# Fitting a minibinder to a tick dynein heavy chain tail domain protein

How do you cover a surface that is both greasy and charged? Our site, on a dynein heavy chain tail domain-containing protein from Ixodidae, the hard ticks, sets leucines, isoleucines and valines among arginines and glutamates. A partner has to shield the hydrocarbon from water without leaving charges buried and unpaired.

Here is the target: MDDITGLNERLYEIRKAFKLVFCSLKEQKLVWEKCMNDARLHLTAIATLREIQVNCRTAKLAGSELLTRYPDIRQRVVRCVEYELFQEKTKLEFIMKSLKKSQNVFSSSCQQAIKVFEKMSQDINTEDIFYRSEIYPSLADMLEWITCVEQQFSSHFYARELLLEETNFGDDYRADAFIKEWKDDAALMESLNDVFATAKFIMEMT

And here is our starting binder, 81 residues long: MTDNEALKEFLIEVVDDIIEEYGDEEDPEEIKEIRDLFFELMVNPDGSDDGEDDDDLEYQKKIYASIFKQFMEEELEEKKK

Structure prediction before any mutation:
Amino acid sequence: MDDITGLNERLYEIRKAFKLVFCSLKEQKLVWEKCMNDARLHLTAIATLREIQVNCRTAKLAGSELLTRYPDIRQRVVRCVEYELFQEKTKLEFIMKSLKKSQNVFSSSCQQAIKVFEKMSQDINTEDIFYRSEIYPSLADMLEWITCVEQQFSSHFYARELLLEETNFGDDYRADAFIKEWKDDAALMESLNDVFATAKFIMEMT
Amino acid sequence: MTDNEALKEFLIEVVDDIIEEYGDEEDPEEIKEIRDLFFELMVNPDGSDDGEDDDDLEYQKKIYASIFKQFMEEELEEKKK
């Protein structure tokens, strides 16, 4: 009686912790999607500013009396463009700060669920941990998915943080390459779609 | 209308706003000459893709206007000295 009741209580606590992670994952996905959408206009701005920067440096200005009055106009316009590039980089950094806050909450939820699993599973035999039905994944499956998804979000966040840190907008950089690398989250989204297809059944469990 | 023509018309509107806001502090014809030189500096006549999103074009207009306003504000402050 105590063994069966104790097992059911331990399984319930583990499943409860996993449900909380999948709720947090839903929020993290929404925040990720919002942040990537918010970044779109800033990425377009960076591309436009790069075109302006190149044209400012290479444009041949017709002989004008105005050029005599403003001999440094090219340098001043380039300085204004560089200021605008800095502003767009700052806006992307602000978006990354919002994403970092959401990532920290999600990662904390994952770590808490791992702690609950480690504590409660000590007296659960391997057969019950790996048991699958035709409809429901095993506890081991869910732990693996939680760990994988947390790592995927962290890796994709870090890649963008590094991209911003390493890109020198005042240098000869490729705006199209920067934008392509920023937008590349297809592997993350595919992984999420697979997990959410399974998590739907978990969230409906009592 | 091309994206370059739309940008030029928008910059004309921006210049008119600057002239109206600052009154007679600057020669309006000189401001218009500066605008035209900015257009030569900032806009590649060969370069723009047609087919950009409407939201993208509106954001591009804001960038061009911001660069021009920044330059003009610096000029107005220097002349007051």

Every structure and every effect on binding here is computed, judged from a model's assessment of the interface, with nothing measured. The binder meets the target mainly through its second and third helices. We compare each new design with the best so far, which we call the working design.

## The two contact helices

We begin with E33Y and I67T together, and this variant is predicted to bind far less strongly. In the starting binder, E33 on the second helix forms a salt bridge with the target's R69, while I67 on the third rests against the target's E84. Tyrosine removes the charge, and threonine makes a nonpolar contact smaller and more polar. The variant cannot be placed reliably, so we cannot divide the blame. We keep neither.

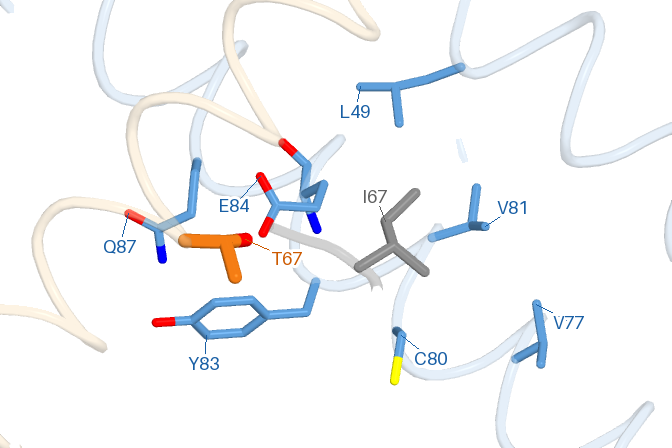
I67T near the target's V81 and E84, with the variant laid onto the earlier pose, the old side chain gray, the new one orange and target residues blue. Each close-up shows one of several predicted models, with close polar atoms joined by dashes; some don't hold up in repeat predictions, and the text doesn't count them.

With E40Q, the predicted grip on the target neither tightens nor loosens. The binder's E40, on the second helix, has a hydrogen bond to the target's N55 that involves the backbone, and glutamine preserves it. Glutamine also reaches the target's L61 and hydrogen-bonds to the backbone of A62, without evident benefit. We stay with glutamate.

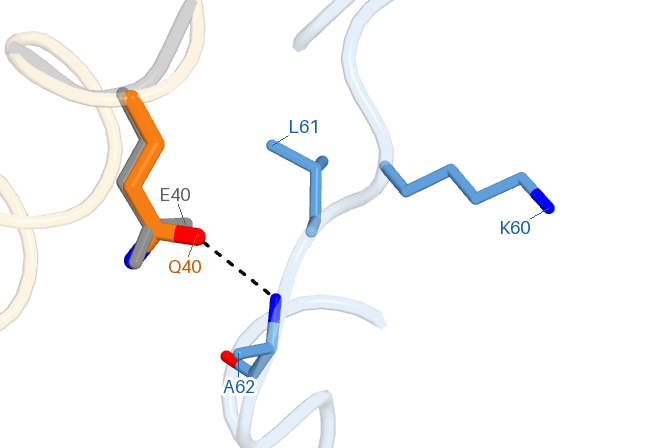
E40Q beside the target's K60, L61 and A62.

Next we evaluate L37R with E75Q, which is predicted to hurt binding badly. The binder's L37 nestles among the target's L61, L66, L67 and I73, while E75, on the third helix, lies against the target's Y70 and pairs with R76. No dependable arrangement emerges for the variant. Burying arginine in that oily cluster is a plausible cause, though the loss of charge at 75 is not separated from it. Both are dropped.

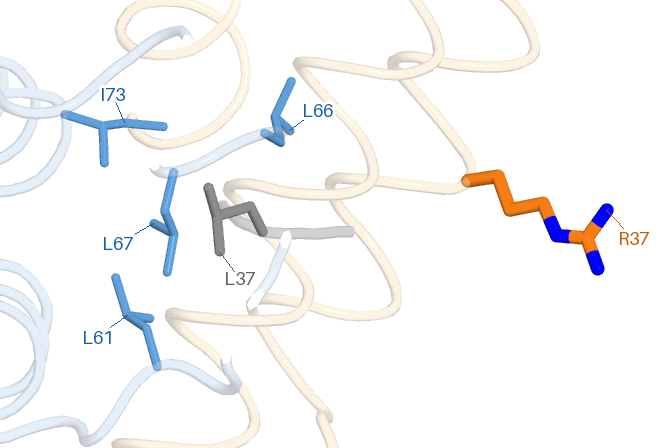
L37R among the target's L61, L66, L67 and I73, with the variant laid onto the earlier pose.

Let's talk about I63K with Y64K. The pair is expected to weaken binding greatly. On the binder's third helix, I63 covers the target's A45 and L49, and Y64 covers T48 and I52. With lysines there, the model finds no convincing fit. Charged groups are costly to pull out of water, and this largely nonpolar stretch probably offers little in return. We leave both behind.

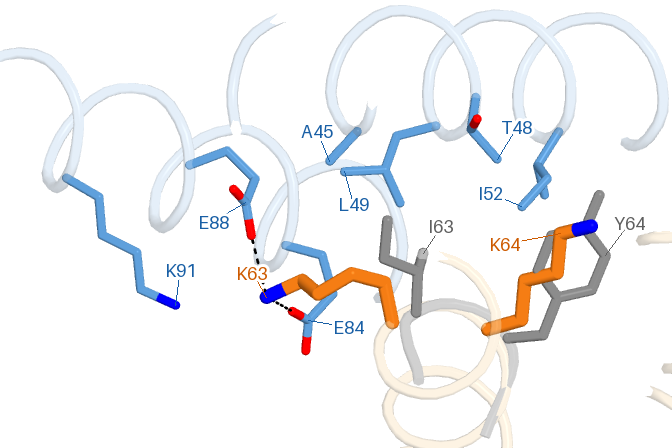
I63K and Y64K facing the target's A45, T48, L49 and I52.

Provided I34M is present, the binder's predicted hold stays about the same. Isoleucine at this second-helix position touches the target's L66 and Y70, and methionine touches them too. The spot seems to accept either a branched or a flexible hydrophobic chain. The starting sequence remains our working design.

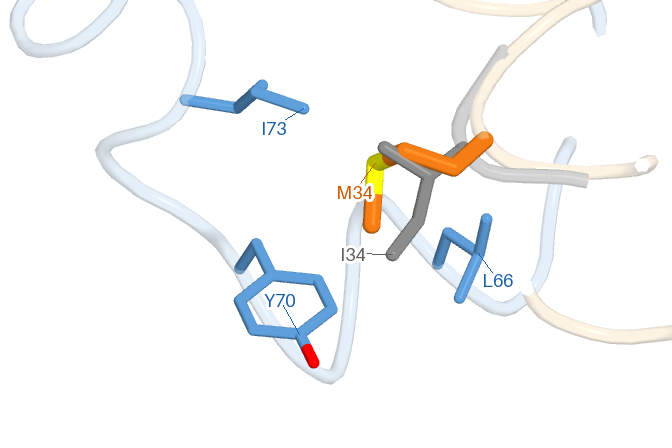
I34M next to the target's L66, Y70 and I73.

## Around the target's R40, I73 and E84

The variant carrying F38L and D56E is predicted to bind more strongly. On the binder's second helix, F38 contacts the target's I73 and V77, whereas the smaller leucine keeps only I73. On the third helix, D56 bridges to the target's R40 and touches T44. Glutamate retains the bridge and lies along the target's R40 and L41 instead. Its extra methylene may allow a more comfortable fit, but neither substitution is tested alone, so the credit is shared. Both enter the working design.

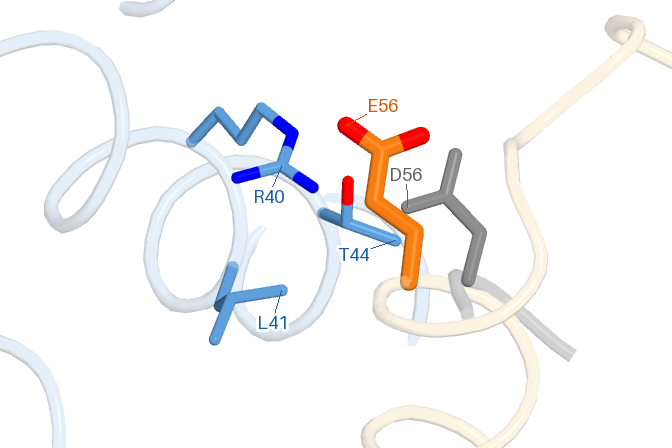
D56E with the target's R40, L41 and T44.

With D53Q and S66Y, the predicted grip loosens. The binder's D53, in the loop before the third helix, forms a salt bridge with the target's R40, and S66, within that helix, hydrogen-bonds to the target's E84. Neither replacement keeps a lasting contact. The binder shifts, bringing its L7 and F10 against the target while its L38 and L41 leave the target's I73. The lost charge, the added bulk or both could be responsible, and we adopt neither.

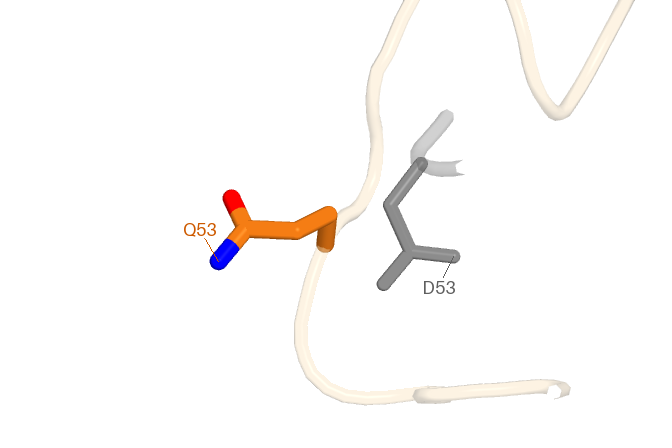
D53Q, with the old binder laid onto the new pose and no target residue close enough to draw.

## The edge at the target's Y70 and R76

We now evaluate E75D, which is predicted neither to help nor to hurt binding. Like glutamate, the shorter aspartate touches the target's Y70 and pairs with R76. It adds a hydrogen bond to Y70, while the binder's neighboring E74 loses its bridge to R76. These changes may simply offset each other, and the working design stands.

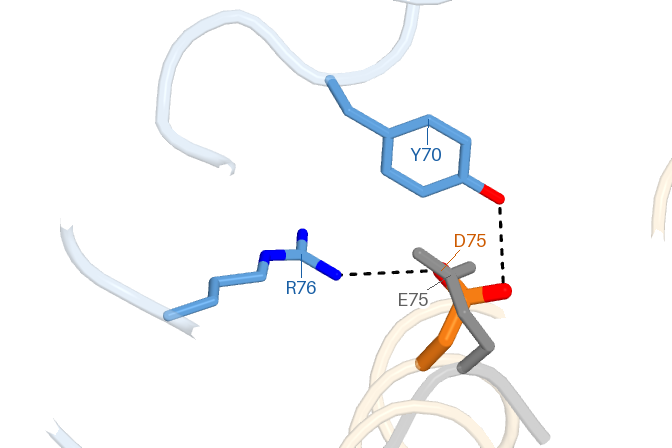
E75D with the target's Y70 and R76.

Consider E74W. It leaves modelled binding essentially unchanged. The binder's E74, on the third helix, forms salt bridges with the target's R76 and R79, whereas tryptophan just leans against R76. An aromatic ring can be a good neighbor for arginine, so it may compensate, or those bridges may be worth little. We retain E74.

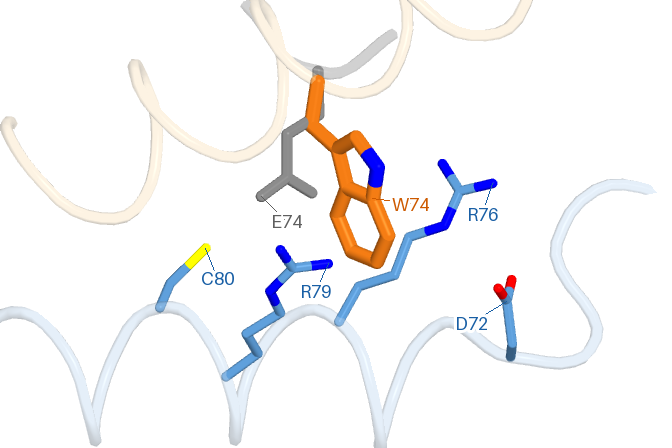
E74W near the target's R76 and R79.

With E75F in place, we expect the binder's hold to tighten. Phenylalanine gives up the salt bridge to the target's R76 but keeps the contact with Y70. Nearby, the binder's E30 settles against Y70 and its I34 moves from Y70 to the target's L66, although its L38 and L41 lose touch with I73. Since aspartate brings no gain here, a reasonable inference is that a ring beside the target's tyrosine is worth more than an acid beside its arginine. E75F joins F38L and D56E in the working design.

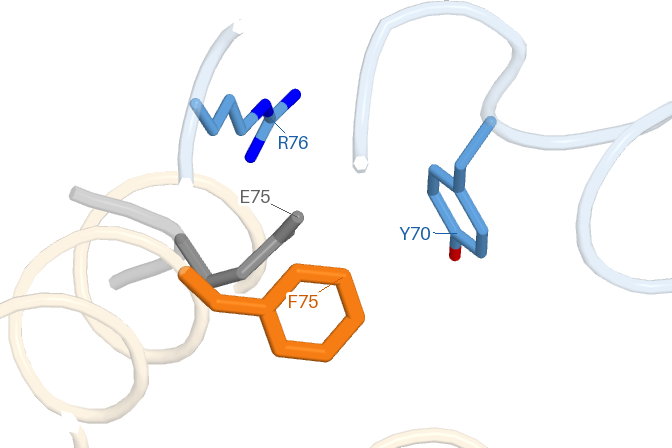
E75F with the target's Y70 and R76.

## The hydrophobic middle

The variant with L37I and I67V is expected to bind about as strongly as the working design. Isoleucine at binder position 37 meets the same target residues as leucine: L61, L66, L67 and I73. Valine at 67 still touches the target's E84 but no longer reaches V81. Both substitutions preserve hydrophobic character, which may explain why the pair is tolerated. Neither is carried forward.

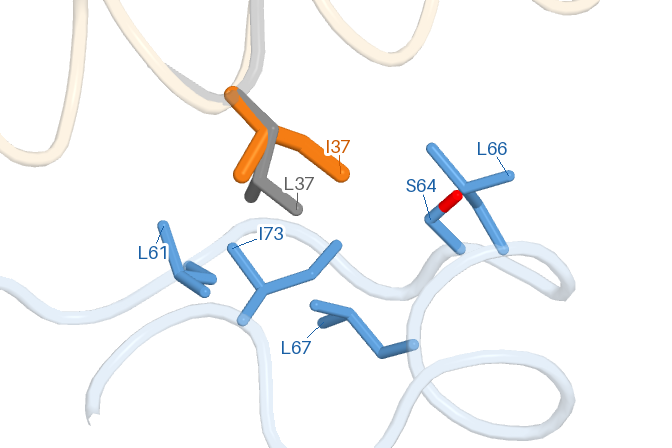
L37I among the target's L61, L66, L67 and I73.

With D27L and L41Q, the predicted grip loosens drastically. The binder's D27, in a loop, only grazes the target's R69. Its L41, on the second helix, is far more involved, lying against the target's C56, L61, R74 and V77 and making backbone hydrogen bonds with N55 and C56. Neither new residue holds a stable contact, the binder moves, and its E30 lets go of the target's R69 and Y70. A polar amide in the leucine's place is the likelier culprit, though the pair cannot prove it. We discard both.

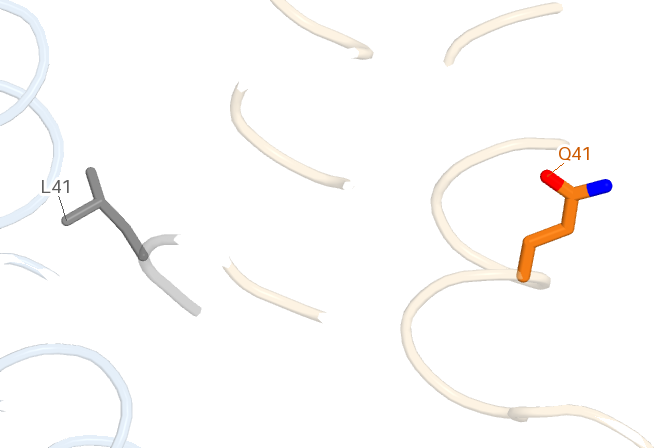
L41Q, with the old binder laid onto the new pose and no target residue near enough to show.

We evaluate Y64F by itself, and it is predicted to hurt binding. The binder's tyrosine spans the target's T48 and I52, while phenylalanine keeps only I52. Elsewhere, the binder's L41 slips off the target's R74 and its M42 off V77. Only a hydroxyl has been removed, and no hydrogen bond to the target is evident for it, so it may help by extending the ring's reach toward T48. Tyrosine stays.

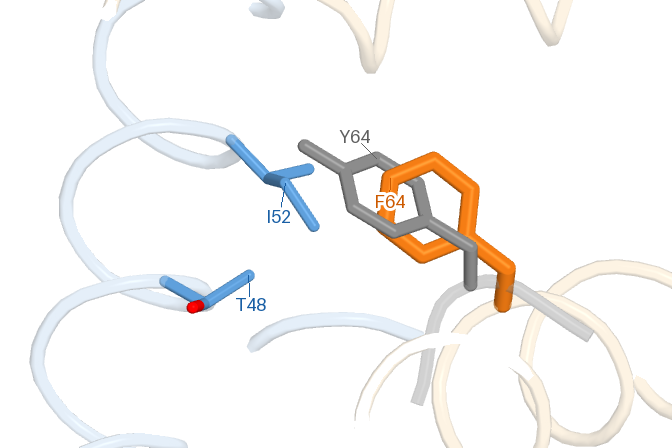
Y64F beside the target's T48 and I52.

## The polar rim

Let's turn to V43Q with E78L. Together they are expected to weaken binding. At binder loop position 43, valine and glutamine alike only brush the target's N55. On the third helix, E78 forms a salt bridge with the target's R76, which leucine hardly reaches, and the binder's Y64 also loses the target's T48. With phenylalanine now at 75, the acid at 78 may matter as a partner for R76, but its effect is not isolated. We keep neither.

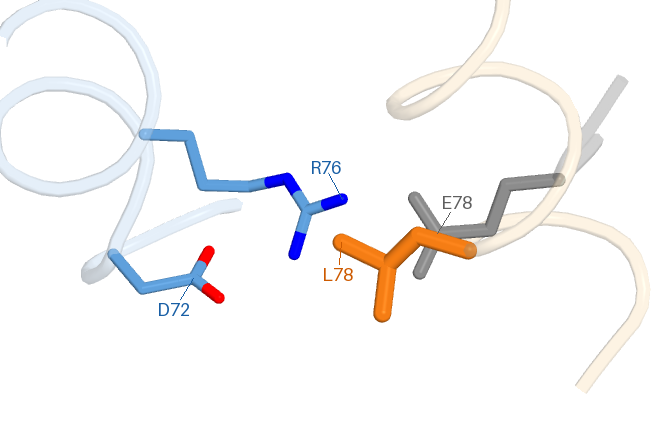
E78L near the target's D72 and R76.

If E40Q is introduced into the present working design, the predicted hold again stays level. Both side chains leave the backbone hydrogen bond with the target's N55 intact, and this time glutamine adds no contacts. The binder's charge here appears dispensable, but removing it gains nothing, so E40 remains.

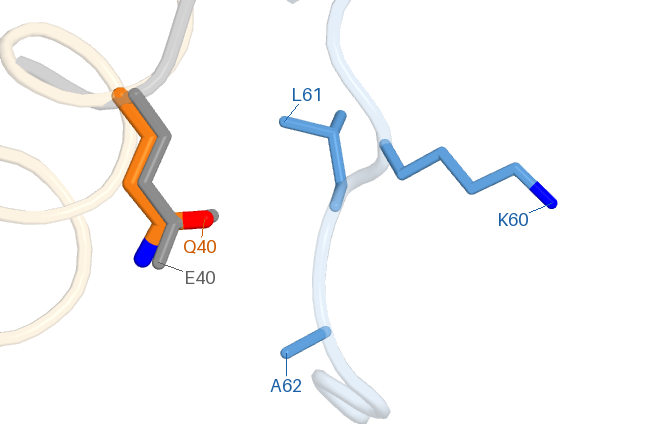
E40Q alongside the target's K60, L61 and A62.

The variant with N44D and S66K is predicted to bind about as strongly as the working design. Binder loop position 44 only skims the target's N55, whether asparagine or aspartate. At 66, serine's hydrogen bond to the target's E84 gives way to lysine lying against that glutamate, close to the target's like-charged K91. Attraction and repulsion may roughly cancel. Neither substitution is adopted.

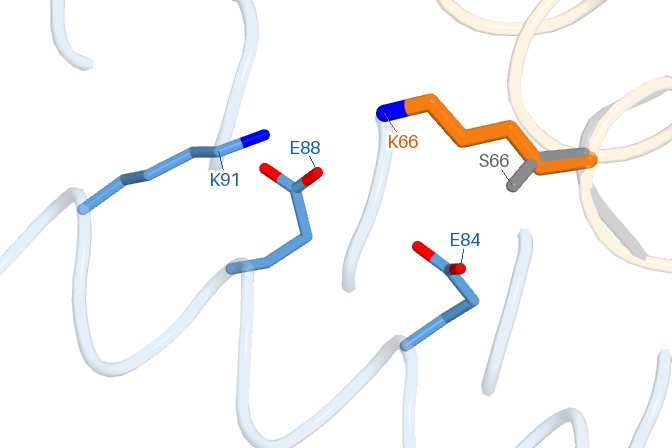
S66K with the target's E84, E88 and K91.

## What this target asks of a binder

The best design carries F38L, D56E and E75F. It is predicted to bind far better than the starting binder, and its interface is modelled with confidence.

Its sequence is: MTDNEALKEFLIEVVDDIIEEYGDEEDPEEIKEIRDLLFELMVNPDGSDDGEDDDELEYQKKIYASIFKQFMEEFLEEKKK

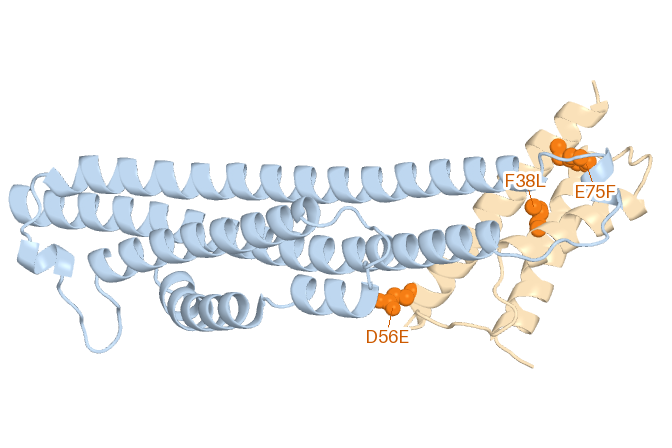
The whole final complex, with the target pale blue, the binder pale orange and the side chains that differ from the start as orange spheres.

The predictions favor a hydrophobic middle. Binder positions 37 and 41 suit aliphatic side chains against the target's L61 and its neighbors, and position 34 accepts isoleucine or methionine. On the third helix, they favor I63 over the target's A45 and L49, an aliphatic residue at 67, tyrosine over phenylalanine at 64, and phenylalanine at 75 beside the target's Y70. The binder's Y59 and F71 also make broad contacts, though neither is varied.

Around that middle, the favored design places acids opposite the target's arginines: E30 and E33 at R69, D53 and E56 at R40, and E78 at R76. E56 earns its place only in company with L38, and binder positions 40 and 74 appear able to do without their charge.

Above all, the predictions argue against putting charged or polar side chains into the binder's hydrophobic contacts. Every design with a large predicted loss does so, at 37, 41, 63, 64 or 67, although always as part of a pair of substitutions.